# Reading a minibinder interface on phospholipase A2

How does a small helical protein grip a surface that mixes oily and aromatic side chains with charges and exposed backbone? It must cover the nonpolar parts without stranding polar groups away from water. That is the problem posed by this site on phospholipase A2 from Elasmobranchii, the sharks and rays.

Target sequence: MDRAFRQPVIFHLFLLYQLMPLALCQDLPIENGSLRSRGMSRRSVLDIAFVLWCYRNRYQFSIYSVNGYGCYCGKGGDGVPLDGFDSCCFNHDCCYESALQASCAKGTNVYFKPNYSLCKLGRAECPEGSDPCSSDLCLCDKQFGECLAIATYRDEYANYQQKFCTEPKRKCPQEERIDVEGETRR

Starting binder: MKIIEKYQELREKNAKNGFDESFYESIKELKEELSDPNYKNEGMSEEDKQAFIDAFQEAIEAYEESQQ

Modelled complex:
Amino acid sequence: MDRAFRQPVIFHLFLLYQLMPLALCQDLPIENGSLRSRGMSRRSVLDIAFVLWCYRNRYQFSIYSVNGYGCYCGKGGDGVPLDGFDSCCFNHDCCYESALQASCAKGTNVYFKPNYSLCKLGRAECPEGSDPCSSDLCLCDKQFGECLAIATYRDEYANYQQKFCTEPKRKCPQEERIDVEGETRR
Amino acid sequence: MKIIEKYQELREKNAKNGFDESFYESIKELKEELSDPNYKNEGMSEEDKQAFIDAFQEAIEAYEESQQ
């Protein structure tokens, strides 16, 4: 019984499972407010593709190769970031979650919230005068581009299977309260 | 890189007007143009081209879903 035979069928059935209606707490027992906003905080890949294109001369990987990298670059997120590149994606996810919990109105649909990032001299710029929500989301995208521009891309983490992200999910900085026994935190 | 330049201009309009029906129609046109096998894409890798095609499609689907 080879895992290779199981993988193609499982991927096909996995897609069907994603389309199945969810009852109560079965597939998403962590369906509290912050986790429910995951689907709503999914950033438009257009904004991501644009900011990556803006930084294109500062790195050697393709825009397409970012999606599916490690545990956090792409759809969903779980486990611990595998490296510095994956941490850029984790931090971007956290940045969006923070904005949606603070400066963005409840129920904000990020697909339709204008991202004001512009591309000047190969860097994203966030114009002033945006509302606080759009400004914060723009800064998240700028920080993402800056982070990836200095990260090392590792081919072994390309198209990483999420089932291997088995460590307890890393908490975002705004969720960590008492992780300071040996360090000072603000 | 004519399509990306058009998209940069469209983003400036989006910043002023939001993601409205005009923006939606414009990104559909950009996706069709980029998907054309006769499109002359100088300076964009095939992977980057596909990344933008997929990104345009996702935005189109998100807008259409919001109109239900």

Every structure and outcome here is a computed prediction, untested by experiment. Each variant is made from, and compared with, the template, meaning the best design so far. Substitutions are always in the binder, whose contacts begin mainly on helices 1 and 3.

## Variant 1

Q: What do D48A, Q50I and A62V do on helix 3?

A: The predicted effect is negative. Binder D48 loses its hydrogen bond to the backbone of target I63, and position 50 leaves target Y64. In the shifted pose, V62 reaches target F112 as well as Y111, which apparently does not compensate.

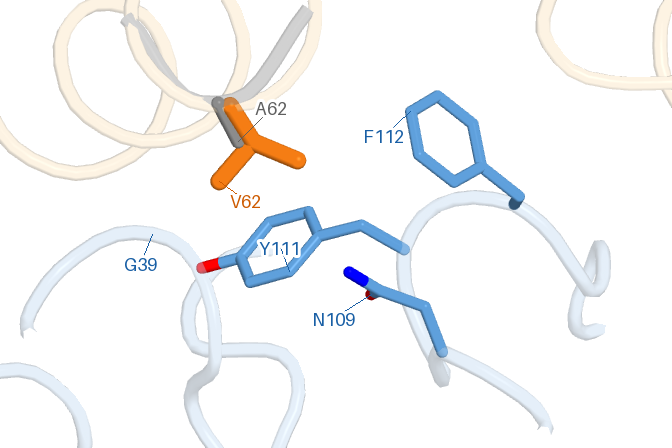
A62V near target Y111 and F112, with the old side chain gray, the new one orange and target residues blue. These views use one predicted model apiece and draw its polar contacts as dashes; some don't hold up in repeat predictions, and the text doesn't count them.

## Variant 2

Q: How does the binder fare with Q8E, E47D and A59Q?

A: The modelled interface improves, and this becomes the template. On helix 3, Q59 keeps alanine's contact with target L46 and adds a hydrogen bond to the backbone of target Y111, a plausible benefit of a longer, polar side chain. Binder E8 adds target L118 and binder D47 adds target Y64, so credit cannot be assigned singly.

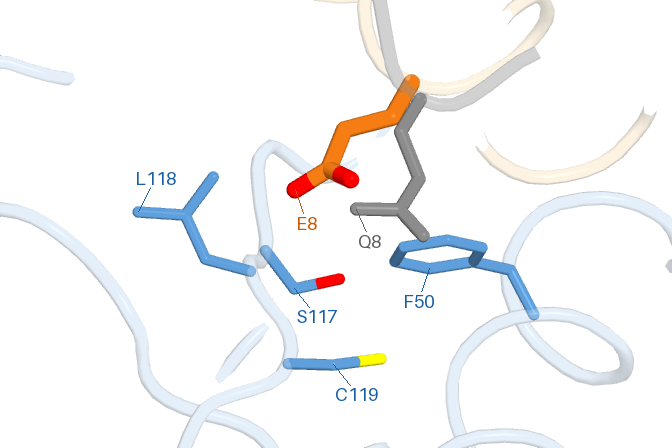
Q8E beside target F50 and L118.

## Variant 3

Q: What follows from E8V, F52S and D54E?

A: This variant is predicted to bind much worse. Binder F52 lies against target A49, F50 and W53, whereas serine meets only L46 in a different pose. E54 gains a salt bridge to target R42, but the lost aromatic packing probably matters more.

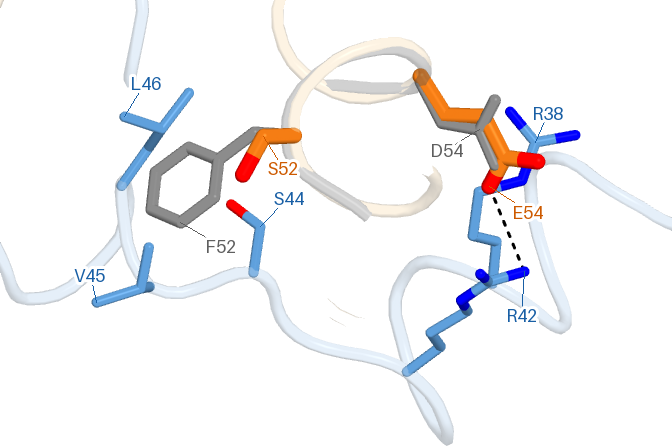
F52S and D54E with target R42 and L46.

## Variant 4

Q: What about F52Y with A55K?

A: The pair is predicted to be strongly deleterious, and no reliable pose emerges. In the template, binder F52 and A55 face nonpolar surface, the latter at target V45 and L46. Burying a hydroxyl or a long, charged lysine there could be costly.

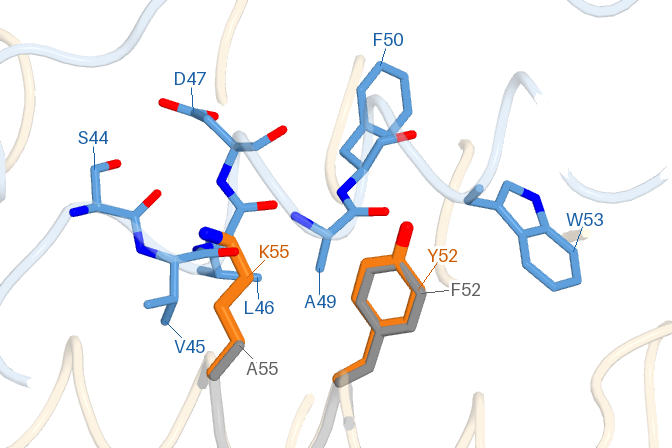
F52Y and A55K with target V45, L46, F50 and W53.

## Variant 5

Q: What happens with A51F and A55V?

A: They are predicted to be beneficial, giving a new template. Alanine at 51 touches target I63 and Y64, while phenylalanine also reaches A49 and L52. V55 adds target A49 to V45 and L46. The pose shifts, and both larger side chains seem to fill the hydrophobic surface more completely.

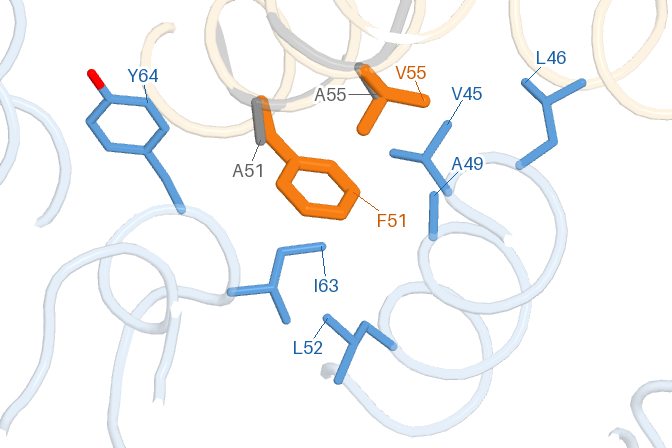
A51F and A55V among target V45, A49, L52, I63 and Y64.

## Variant 6

Q: Where do Y7F, F23Q and Q57E lead?

A: The predicted effect is positive, and all three are carried forward. On helix 1, Y7 hydrogen-bonds to the backbone of target L46 and F50, whereas F7 simply rests against both residues. Perhaps the hydroxyl is dispensable in so oily a setting. Binder position 23 gives up target L46 as binder F19 picks it up, and position 57 makes no lasting contact either way.

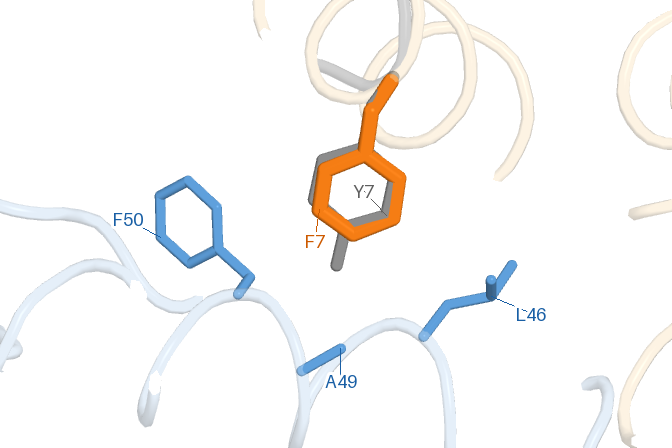
Y7F beside target L46 and F50.

## Variant 7

Q: How do D48L and S66G affect the interface?

A: It deteriorates in the model. L48 keeps target W53 and adds I63, but G66 loses serine's contact with target F112, and the pose shifts. Glycine also tends to loosen helices, which may offset the extra packing.

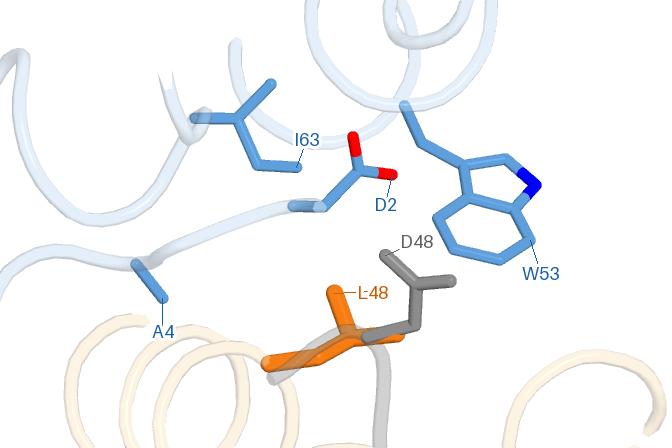
D48L near target W53 and I63.

## Variant 8

Q: What comes of D47I and D54E?

A: They are predicted to be neutral, so the template stays. Binder I47 keeps target Y64 but loses the hydrogen bond to target S62, while E54 gains one to Y64. The changes may cancel, or neither bond may matter much.

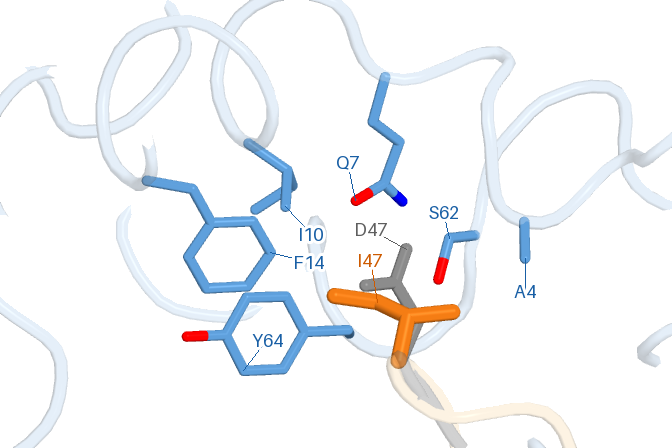
D47I with target S62 and Y64.

## Variant 9

Q: And D47E together with Q59R?

A: The predicted effect is strongly negative. Binder E47 still hydrogen-bonds to target S62, and R59 to the backbone of target Y111. As the pose shifts, however, binder E58 loses target V45 and its own hydrogen bond to Y111. Bulky arginine may disturb its neighbour, though these contacts hardly explain so large a drop.

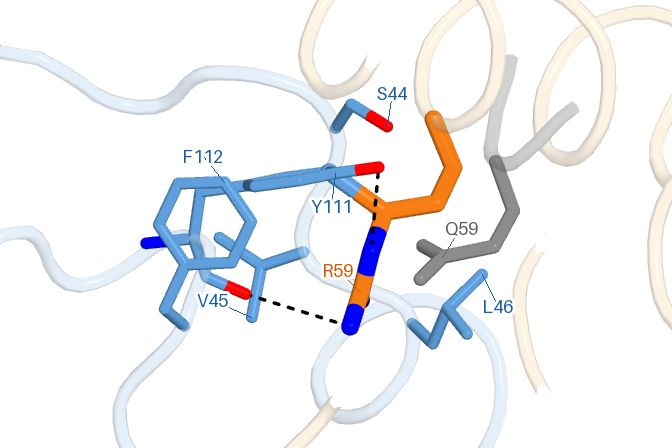
Q59R near target V45, L46 and Y111.

## Variant 10

Q: What does leucine do in F7L, F56L and E58L?

A: The set is predicted to be very harmful. L7 only grazes target L46 and F50, and L56 loses an already faint contact with L46. L58 retains target V45 but neither touches nor hydrogen-bonds to Y111. Hydrophobicity alone seems a poor replacement for shape and polar pairing.

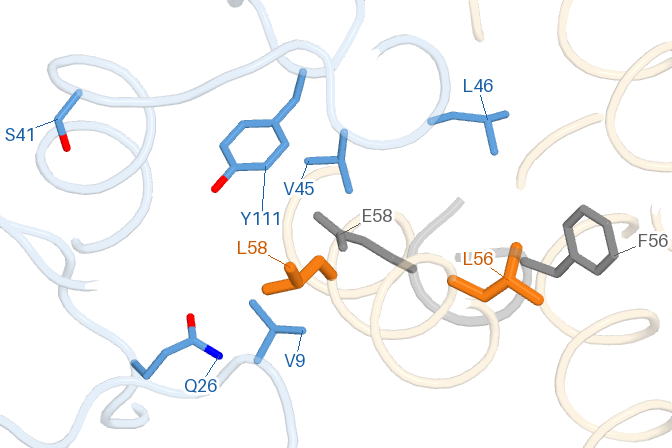
F56L and E58L with target V45, L46 and Y111.

## Variant 11

Q: What is the effect of E8P, F19M and V55A?

A: The modelled interface deteriorates sharply, leaving no trustworthy pose. Proline could break helix 1 where binder E8 meets target F50. The other substitutions remove a loop ring that touches target L46 and F112, and trim the valine covering target V45 and A49. Any could contribute.

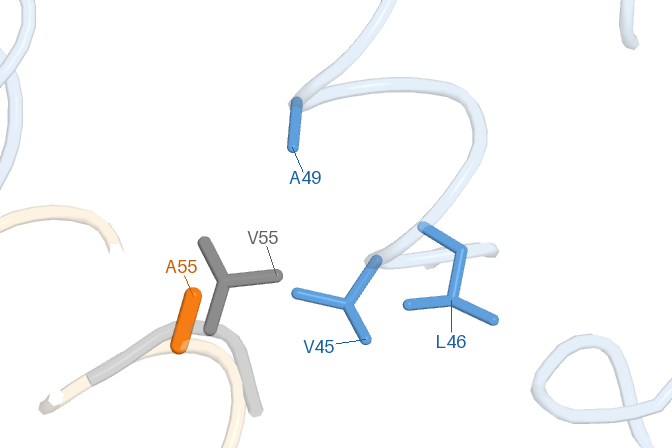
V55A beside target V45, L46 and A49.

## Variant 12

Q: How does helix 1 respond to I4V and F7D?

A: The variant is predicted to bind far worse, and its placement is uncertain. In the template, binder I4 covers target W53, and binder F7 covers target L46 and F50. Swapping that ring for a carboxylate is the likelier problem, although shortening I4 may add to it.

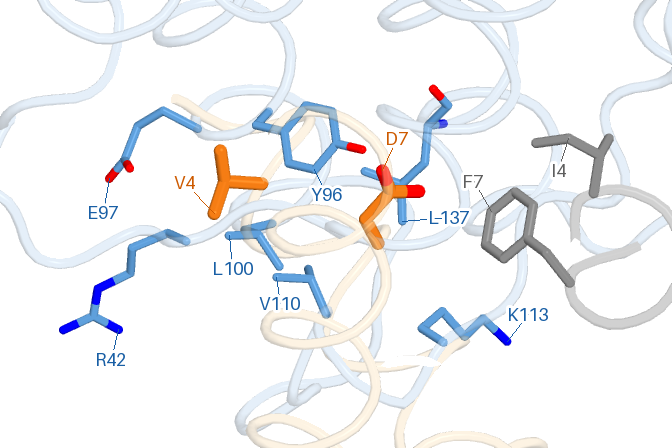
I4V and F7D, drawn with target R42, Y96 and L100.

## Variant 13

Q: What results from I4R and F51L?

A: They are predicted to be deleterious. Binder R4 leaves target W53 and sits near target R56, where like charges presumably repel. L51 keeps target I63 and Y64 but falls short of A49 and L52. The shifted pose also breaks the salt bridge from binder R11 to target D47.

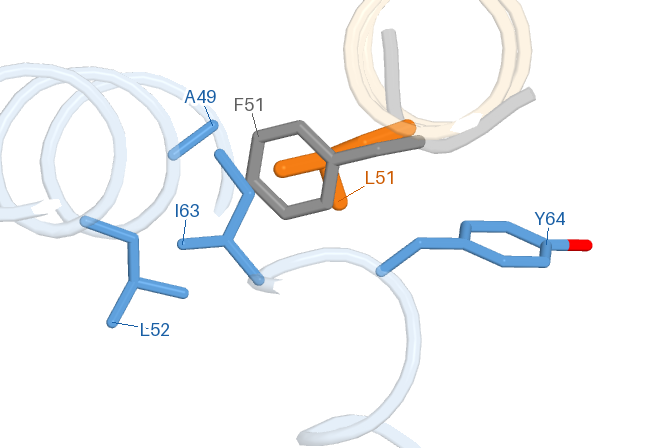
F51L among target A49, L52, I63 and Y64.

## Variant 14

Q: What do N14I, E32K and N41E bring?

A: They are predicted to be helpful, and the template takes all three. On helix 1, N14 merely brushes target L46 and P114, while isoleucine settles against the nonpolar ring of P114. Binder positions 32 and 41 have no steady target contacts, though indirect effects remain possible. The gain comes despite binder D47 losing target S62.

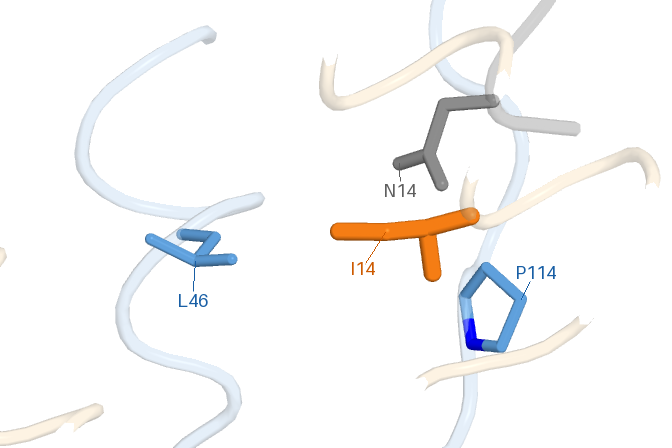
N14I near target L46 and P114.

## Variant 15

Q: What happens with E8Y, F52K and A62E?

A: The predicted effect is severely negative, with no dependable pose. Charges replace binder F52, which touches target W53, and binder A62, which touches target Y111, while tyrosine adds bulk beside target F50. Burying those charges is a plausible cause, but untested separately.

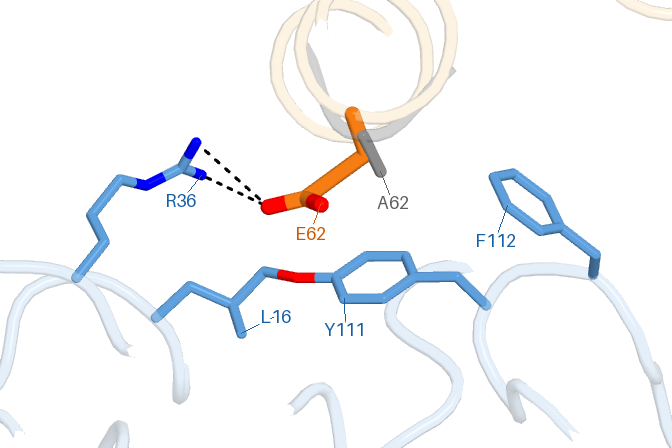
A62E near target Y111 and F112.

## What the target wants

The best design is variant 14, with a confidently modelled interface and far better predicted binding than the start.

Final binder: MKIIEKFEELREKIAKNGFDESQYESIKELKKELSDPNYKEEGMSEDDKQFFIDVFEEQIEAYEESQQ

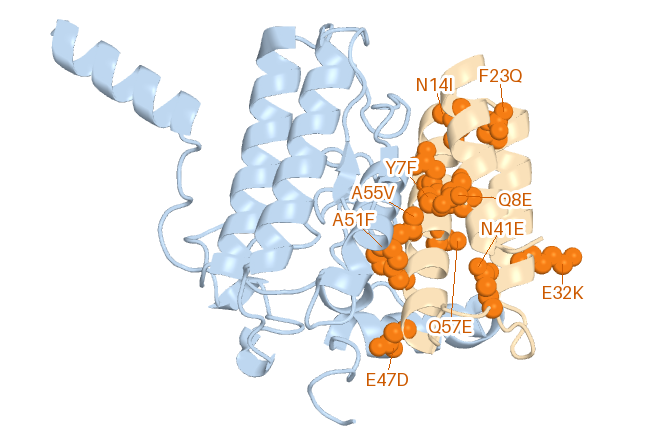
The final complex, with the target pale blue, the binder pale orange and side chains changed from the start as orange spheres.

The predictions favor a hydrophobic centre: binder F7 on target L46 and F50, binder F51 across target A49, L52, I63 and Y64, and binder V55 on target V45, L46 and A49. Binder I4 and F52 cover target W53, and binder I14 meets target P114.

Around this centre, the models retain polar partners. Binder R11 pairs with target D47 and S117, binder E58 with target R43 and Y111, and binder Q59 with the backbone of Y111.

They disfavor smaller side chains at binder positions 7 and 51, polar replacements at 52, charge at 4, 7 or 55, and proline or glycine in the contacting helices. Because substitutions always come in groups, each preference remains an inference.